Editing a nanobody against a molybdopterin synthase sulfur carrier subunit

The starting design is a nanobody with no reliably predicted placement on its target, the molybdopterin synthase sulfur carrier subunit from Chloroflexota.

Starting nanobody: QVQLQESGGGLVQPGGSLRLSCTASESVSSDDNQGWYRQISGKERELVARIIGDEGKTDYSDSVKGRFTITRDNTKNTVYLQMNSLKRGDTAVYYCNARLQDPDDYIIIWGQGTQVTVSS

Target: MPLTVVVEFHGVPTVPITSKTIIFTSEQGNRITVRDVIEELLIIEPRLGGTIIDSDNNLLLSSYLGNINGEKFIEGNLDEMKDGDSLIVIPRMAGG

The two are predicted to dock like this:
């Protein structure tokens, strides 16, 4: 069964995309994680590497936050994503 | 919907060679990414080689660099994996993959897999 996720960038003006739907055509029950989504984002838009994504580790750079469905901030990249989930990427506010 | 068909797998001795083919049922855009992954029994599927975008940039896992070569023939809708100097550790099911870009969508499609067994 296909697994559909949406990635949204909020308040990130340097990114040429604001929203992207990624469809993993399912075979044999593979578990999809944030790492899998980040890997596809780097293929879609390589310029995210070094700007928003640490391409060596497939993590968001520390200046950004990821949130699933507006409900849960991710830690690292092993959080599972389910069909219909949104990964929301926003800048971390550096207060000082 | 695009379908992918692998062929060319089989049994080969260590040091031998195989050429895998992956034919798409329809033309795949030059902007789309195509590649080969493998699943060693008991492990997660891993990248072997891919061709990225219309510039044809290639990417290989460290374990296959210098031994495997990916090529694409757009006139035949076919991607090839030439596998030389095969080792027992290359034994796996090899999967063809395509990543198709629509204006709003990005679709990842897998083939059914072809078994490669390296054994004496």
């Amino acid at each position: 069964m296909p697994l559909t996720v949406v990635v949204e960038f909020h308040g990130v003006p340097t990114v040429p995309i604001t929203s992207k739907t990624i469809i993993f055509t399912s075979e044999q029950g593979n578990r999809i994680t944030v790492r899998d989504v980040i890997e596809e984002l780097l293929i879609i838009e390589p310029r995210l590497g070094g700007t928003i994504i640490d391409s060596d580790n497939n993590l968001l750079l520390s200046s950004y936050l990821g949130n699933i469905n507006g409900e849960k901030f991710i830690e690292g990249n092993l959080d599972e994503m389910k069909d219909g989930d949104s990964l929301i990427v926003i800048p971390r506010m550096a207060g000082g | 919907q695009v379908q992918l068909q692998e062929s060319g797998g089989g049994l080969v001795q260590p040091g031998g060679s195989l050429r895998l083919s992956c034919t798409a049922s329809e033309s795949v855009s030059s902007d789309d990414n195509q590649g080969w992954y493998r699943q060693i029994s008991g492990k997660e599927r891993e990248l072997v080689a891919r061709i990225i975008g219309d510039e044809g940039k290639t990417d290989y896992s460290d374990s296959v660099k210098g031994r495997f070569t990916i090529t694409r023939d757009n006139t035949k809708n076919t991607v090839y994996l030439q596998m030389n100097s095969l080792k027992r550790g290359d034994t796996a099911v090899y999967y063809c993959n395509a990543r198709l870009q629509d204006p709003d969508d990005y679709i990842i499609i897998w083939g059914q897999g072809t078994q490669v067994t390296v054994s004496s």

Every binding verdict here is computed from the interface of a predicted structure, and neither structures nor outcomes are measured. Numbering is sequential along each chain, without an antibody scheme. Each round edits the nanobody and is compared with the best design so far, called the reference.

Round 1. Problem: What is Asn33Arg + Arg99Gly + Pro103Thr + Ile108Lys likely to do to predicted binding? Solution: Likely diminish it. Position 33 is in CDR1 and the others are in CDR3, the first and third binding loops. Neither design docks convincingly, so contacts cannot explain the drop. The start remains the reference.

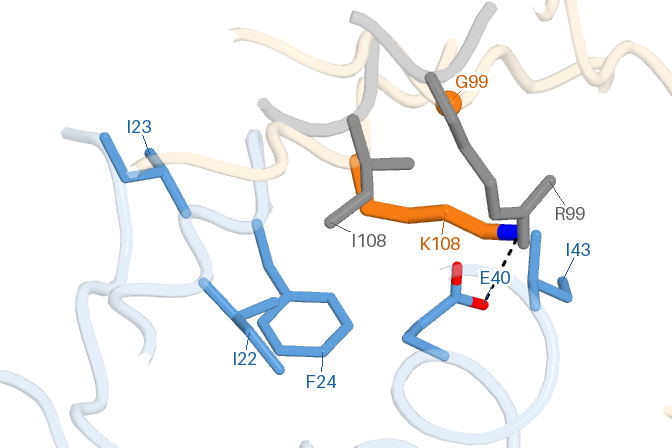
Ile108Lys and Arg99Gly near target Ile22, Phe24 and Glu40, with old side chains gray, new ones orange and target residues blue. Each close-up shows one of several predicted models, with close polar atoms joined by dashes; the text follows the consensus of the predictions, so the two can differ.

Round 2. Problem: Is the predicted effect of Asp105Tyr on affinity enhancing, neutral or detrimental? Solution: Enhancing. The nanobody now finds a defined position, with CDR3 along a target strand and Tyr105 resting against target Thr21. An uncharged side chain probably suits this surface better than aspartate, which is costly to strip of water. This variant becomes the reference.

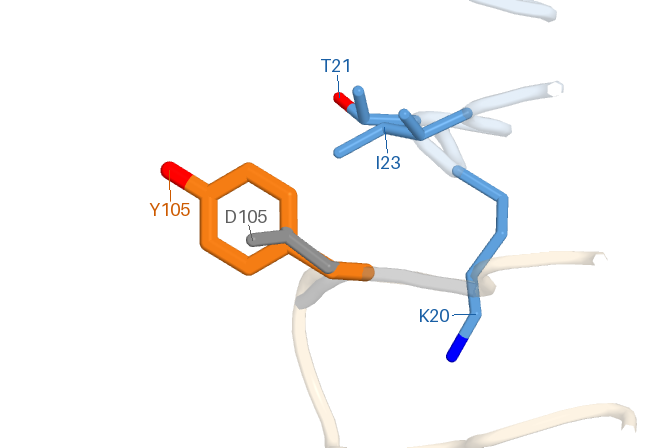
Asp105Tyr beside target Lys20, Thr21 and Ile23.

Round 3. Problem: Is Asn33Phe + Tyr105Ser + Tyr106Phe neutral for binding? Solution: No, it is predicted to be strongly detrimental, and the docking becomes uncertain. In the reference, Asn33 only grazes target Ile43, whereas Tyr106 lies against target Lys20, Ile22, Glu40 and Ile44 and hydrogen-bonds to Glu40. Phenylalanine lacks its hydroxyl, and serine at 105 offers target Thr21 little surface. Either may matter, but the edits are not separated. The reference stays.

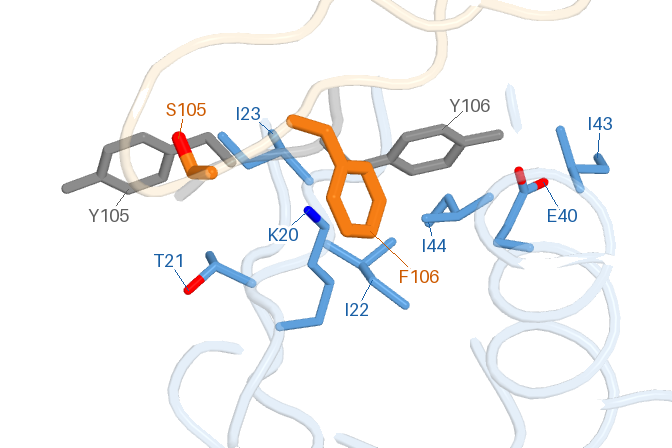
Tyr106Phe and Tyr105Ser with target Thr21, Ile22, Glu40 and Ile44.

Round 4. Problem: Is Tyr105His + Tyr106Arg + Ile109Phe worth synthesizing, judging by predicted affinity? Solution: No, it is expected to bind much worse, and it has no dependable placement. Ile109 only brushes target Thr25, but Tyr106 pairs its backbone with target Thr21 and Ile23 and faces Ile22 and Ile44. Putting a charge against those isoleucines is one plausible cause. The edits are dropped.

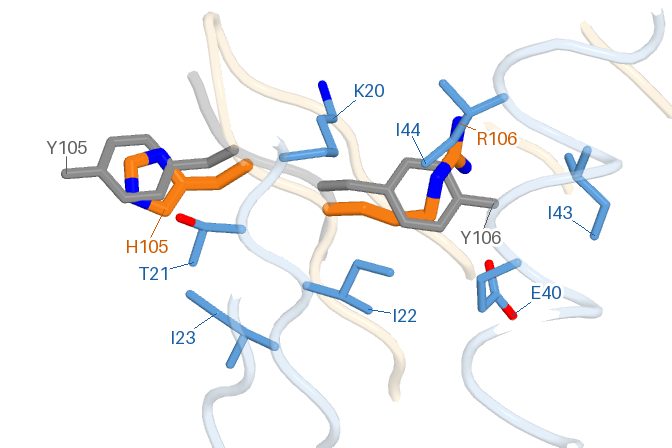
Tyr106Arg and Tyr105His near target Thr21, Ile22, Ile23 and Ile44.

Round 5. Problem: Is the nanobody predicted to bind better or worse after Tyr105Val? Solution: Worse, apparently. The tyrosine covers target Thr21, and with valine the complex no longer settles clearly. In this particular loop sequence, the larger side chain seems to help hold the arrangement. The reference keeps Tyr105.

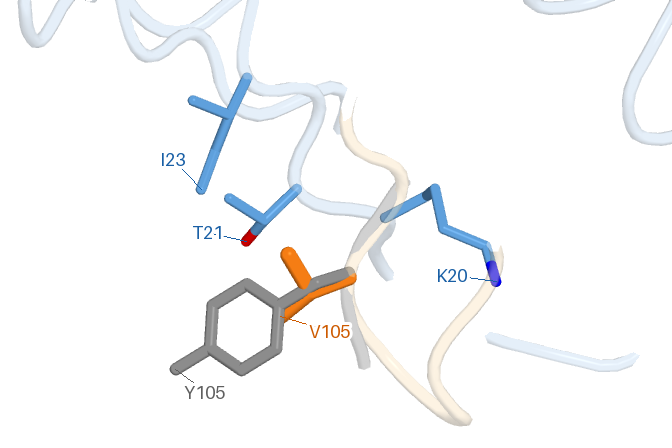
Tyr105Val next to target Lys20, Thr21 and Ile23.

Round 6. Problem: What is Tyr106Trp likely to do to modelled binding? Solution: Likely enhance it. Tryptophan retains the tyrosine's contacts, including the backbone pairing and a hydrogen bond to target Glu40, and also reaches target Ile43. Fuller coverage of the hydrophobic patch between strand and helix may explain the gain. Trp106 enters the reference.

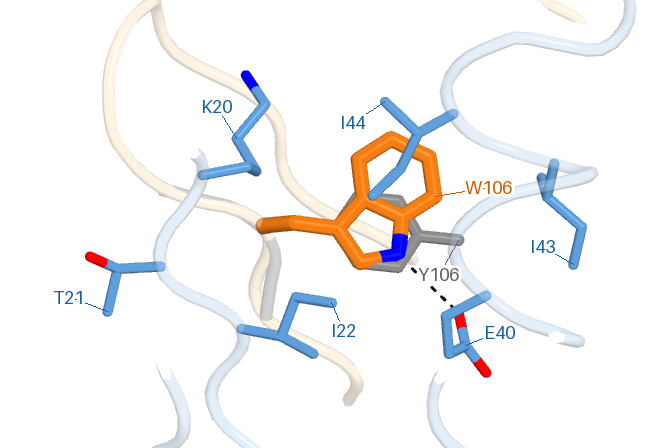
Tyr106Trp among target Lys20, Ile22, Glu40, Ile43 and Ile44.

Round 7. Problem: How should Arg50Tyr + Asp102Val + Asp104Asn + Ile108Phe be classified? Solution: Strongly detrimental in the prediction, with no trustworthy docking left. Arg50, in CDR2, only skims target Ile43, while Asp102 and Asp104 bond through their backbones to target Lys20 and Thr21, respectively. Ile108 pairs with target Ile23 and Thr25 and nestles against Phe24 and Glu40, where a rigid ring may not fit, though the other edits could contribute. The reference holds.

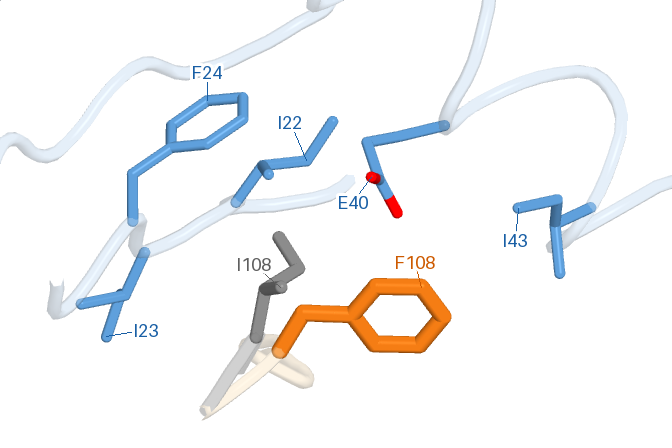
Ile108Phe, laid onto the earlier design's pose, near target Ile22, Phe24 and Glu40.

Round 8. Problem: Is Gln101Leu + Pro103Leu + Asp104Asn + Ile109Phe a neutral change? Solution: No, predicted binding falls sharply and the placement becomes unclear. Gln101 and Ile109 touch the target only lightly, and Pro103 and Asp104 make backbone hydrogen bonds to target Lys20 and Thr21. An altered loop shape could be responsible, but these contacts identify no culprit. None of the edits is kept.

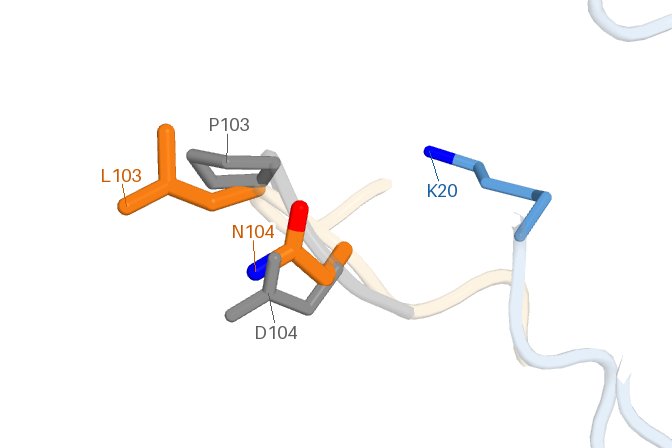
Asp104Asn and Pro103Leu with target Lys20.

Round 9. Problem: Is Pro103Tyr worth making if the goal is higher predicted affinity? Solution: Probably not; computed binding looks unchanged. Tyr103 merely grazes target Lys20, and the backbone hydrogen bonds from positions 102 and 103 to that lysine disappear. Those bonds therefore seem to contribute little. Pro103 stays.

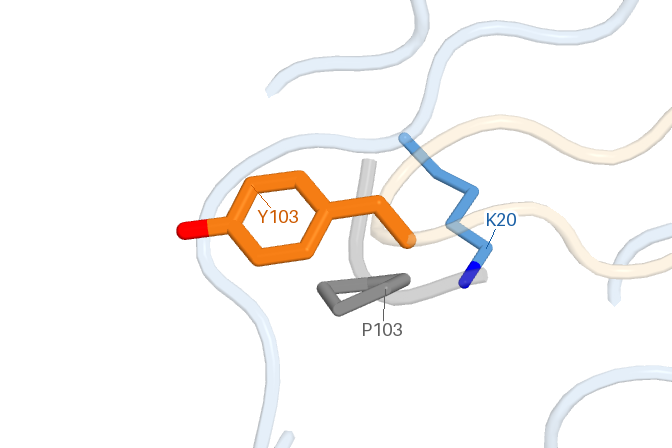
Pro103Tyr beside target Lys20.

Round 10. Problem: Would modelled binding be better or worse after Tyr105Val + Ile107His + Ile108Val? Solution: Better. Val105 keeps the contacts that tyrosine now has with target Thr21 and Ile23, and His107 takes over against Ile23. Val108 preserves the strand pairing and the contacts with target Phe24 and Glu40, though it gives up an extra hydrogen bond to Thr25. In the nanobody framework, Trp110 gains backbone pairing with target Thr25 and Gln112 a hydrogen bond to target Gln28, while positions 102, 103 and 106 release target Lys20.

The longer pairing may explain the gain, but no single edit can take the credit. Tyr105Val hurts alone in round 5, so its effect appears to depend on its neighbours. All three edits join the reference.

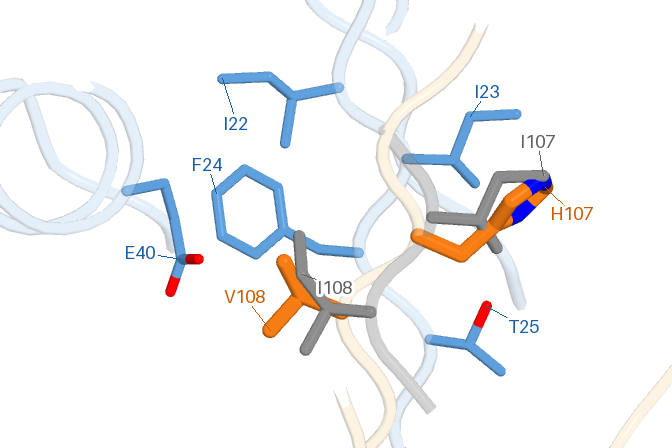
Ile108Val and Ile107His along target Ile23, Phe24, Thr25 and Glu40.

Round 11. Problem: What is Asn33Asp + Thr58Pro + Gln101Asn + Trp106Leu likely to do? Solution: Likely enhance predicted binding. Position 33 still only brushes target Ile43, and position 58, in CDR2, has no lasting contact before or after. Where Gln101 grazes target Lys20, Asn101 hydrogen-bonds to it and also meets Ile44, and the backbone bonds from Asp102 and Pro103 return. Leu106 gives up target Glu40 and Ile43 but keeps Ile22, Ile44 and the strand pairing.

Neither a ring at 106 nor its bond to Glu40 seems essential here. The smaller leucine may leave room for Asn101, although the edits are not tested separately. All four are carried forward.

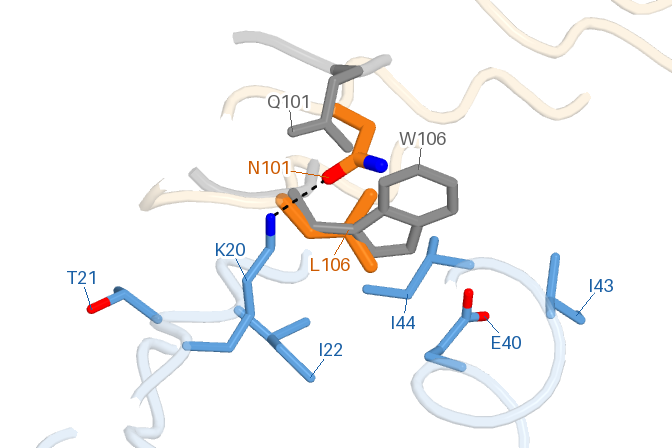
Trp106Leu and Gln101Asn near target Lys20, Ile22, Glu40 and Ile44.

Round 12. Problem: Is Asp33Asn + Arg50Phe + Asp104Glu enhancing, neutral or detrimental? Solution: Detrimental, by prediction. Positions 33 and 50 lose their faint contacts with target Ile43, while Glu104 keeps the backbone bond to target Thr21. Such small differences do not readily explain the decline. The reference stands.

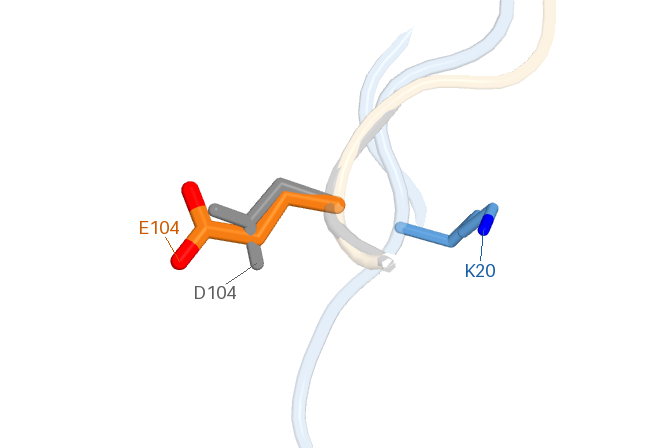
Asp104Glu with target Lys20.

Round 13. Problem: Is Asp102Thr neutral as far as binding goes? Solution: Yes, it is predicted to be neutral. Both residues bond to target Lys20 through the backbone, which suggests that the negative charge here adds little. Asp102 is retained.

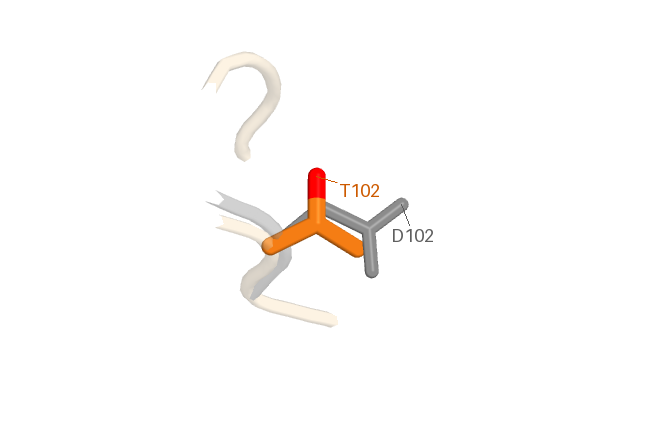
Asp102Thr, with no target residue close enough to be drawn.

Round 14. Problem: Is Arg99Lys + Val108Tyr + Ile109Asn worth synthesizing? Solution: No, it is expected to bind far worse, and the docking is no longer dependable. Arg99 forms a salt bridge with target Glu40 and leans on Ile43; lysine keeps the charge but changes its reach and shape. Tyrosine may crowd Val108's site beside target Phe24, and asparagine offers target Thr25 less nonpolar surface than Ile109 does. Any of these could contribute, and all are discarded.

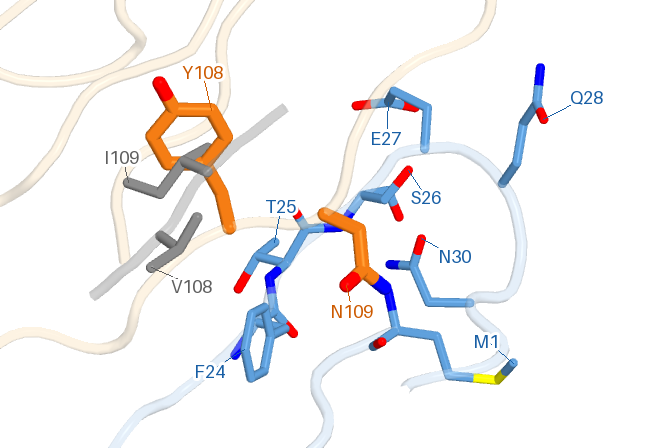
Val108Tyr and Ile109Asn, laid onto the earlier design's pose, near target Phe24, Thr25 and Ser26.

Round 15. Problem: Would Asp102Leu + Asp104Asn + Val108Asp + Ile109Leu improve or weaken predicted binding? Solution: Weaken it greatly, apparently, leaving no clear placement. Besides altering the backbone-bonded positions 102 and 104 and the side chain against target Thr25, this puts a carboxylate where Val108 meets target Phe24 and Glu40. Burying that charge beside another acid is a plausible cause, though unproven. The reference is unchanged.

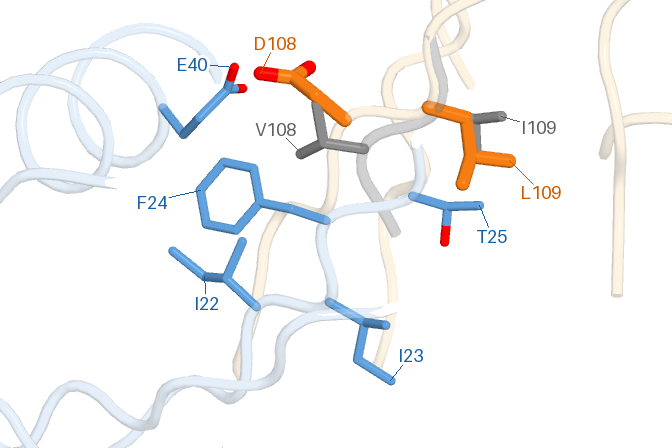
Val108Asp and Ile109Leu, laid onto the earlier design's pose, with target Phe24, Thr25 and Glu40.

Round 16. Problem: What is Arg99Gln + Asn101Thr + Asp102Gly + Leu106Ile likely to do to computed binding? Solution: Likely diminish it severely, with the docking left in doubt. Glutamine cannot form Arg99's salt bridge to target Glu40, and threonine may miss Asn101's bond to target Lys20. Glycine could loosen the loop, and isoleucine may fit target Ile22 and Ile44 differently from leucine. Their shares are unknown, and none is kept.

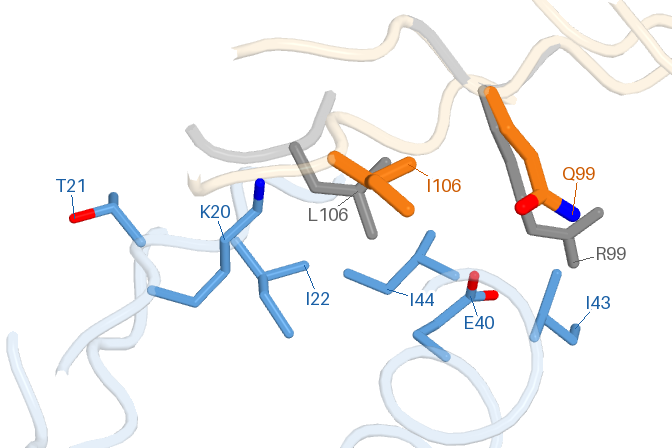
Leu106Ile and Arg99Gln, laid onto the earlier design's pose, near target Ile22, Glu40, Ile43 and Ile44.

Round 17. Problem: How should the effect of Glu55Ile be classified? Solution: Neutral, as computed. This CDR2 position makes no persistent target contact with either side chain, which presumably explains the indifference. Glu55 stays.

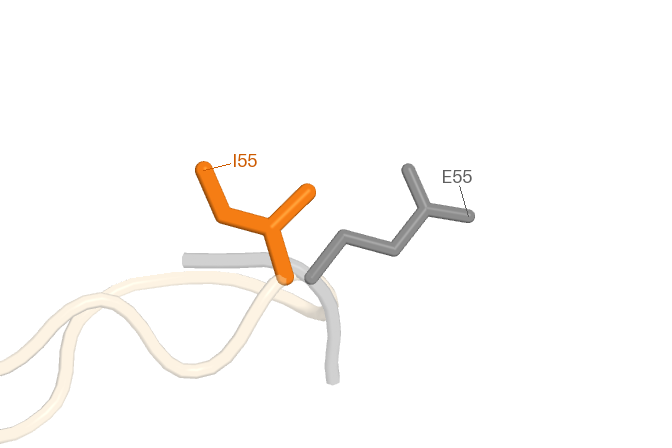
Glu55Ile, with no target residue near enough to be drawn.

The best design is the round 11 variant, with a confidently modelled interface and far better predicted binding than the start. Relative to the start it carries Asn33Asp + Thr58Pro + Gln101Asn + Asp105Val + Tyr106Leu + Ile107His + Ile108Val.

Final nanobody: QVQLQESGGGLVQPGGSLRLSCTASESVSSDDDQGWYRQISGKERELVARIIGDEGKPDYSDSVKGRFTITRDNTKNTVYLQMNSLKRGDTAVYYCNARLNDPDVLHVIWGQGTQVTVSS

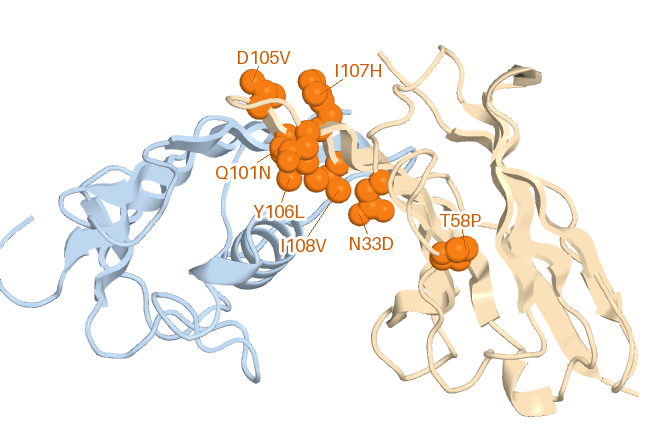
The whole final complex, with the target pale blue, the nanobody pale orange and side chains that differ from the start as orange spheres.

What does this target want from a binder? The predictions favor a strand that pairs nanobody positions 104, 106, 108 and 110 with the backbone of target Thr21, Ile23 and Thr25. On one face, they favor a hydrophobic residue at 106 against target Ile22 and Ile44, and a compact aliphatic one at 108 against Phe24. On the other, they favor uncharged side chains at 105, 107 and 109 covering target Thr21, Ile23 and Thr25. The best model adds polar support: nanobody Arg99 with target Glu40, Asn101 with target Lys20, and framework Glu44 with target Arg35.

Positions 55, 102 and 103 tolerate the single edits tried. The predictions argue against aspartate at 105 and, less certainly because those edits come in groups, against rings or charges at 108, arginine at 106, and replacing Arg99, Asp104 or Ile109.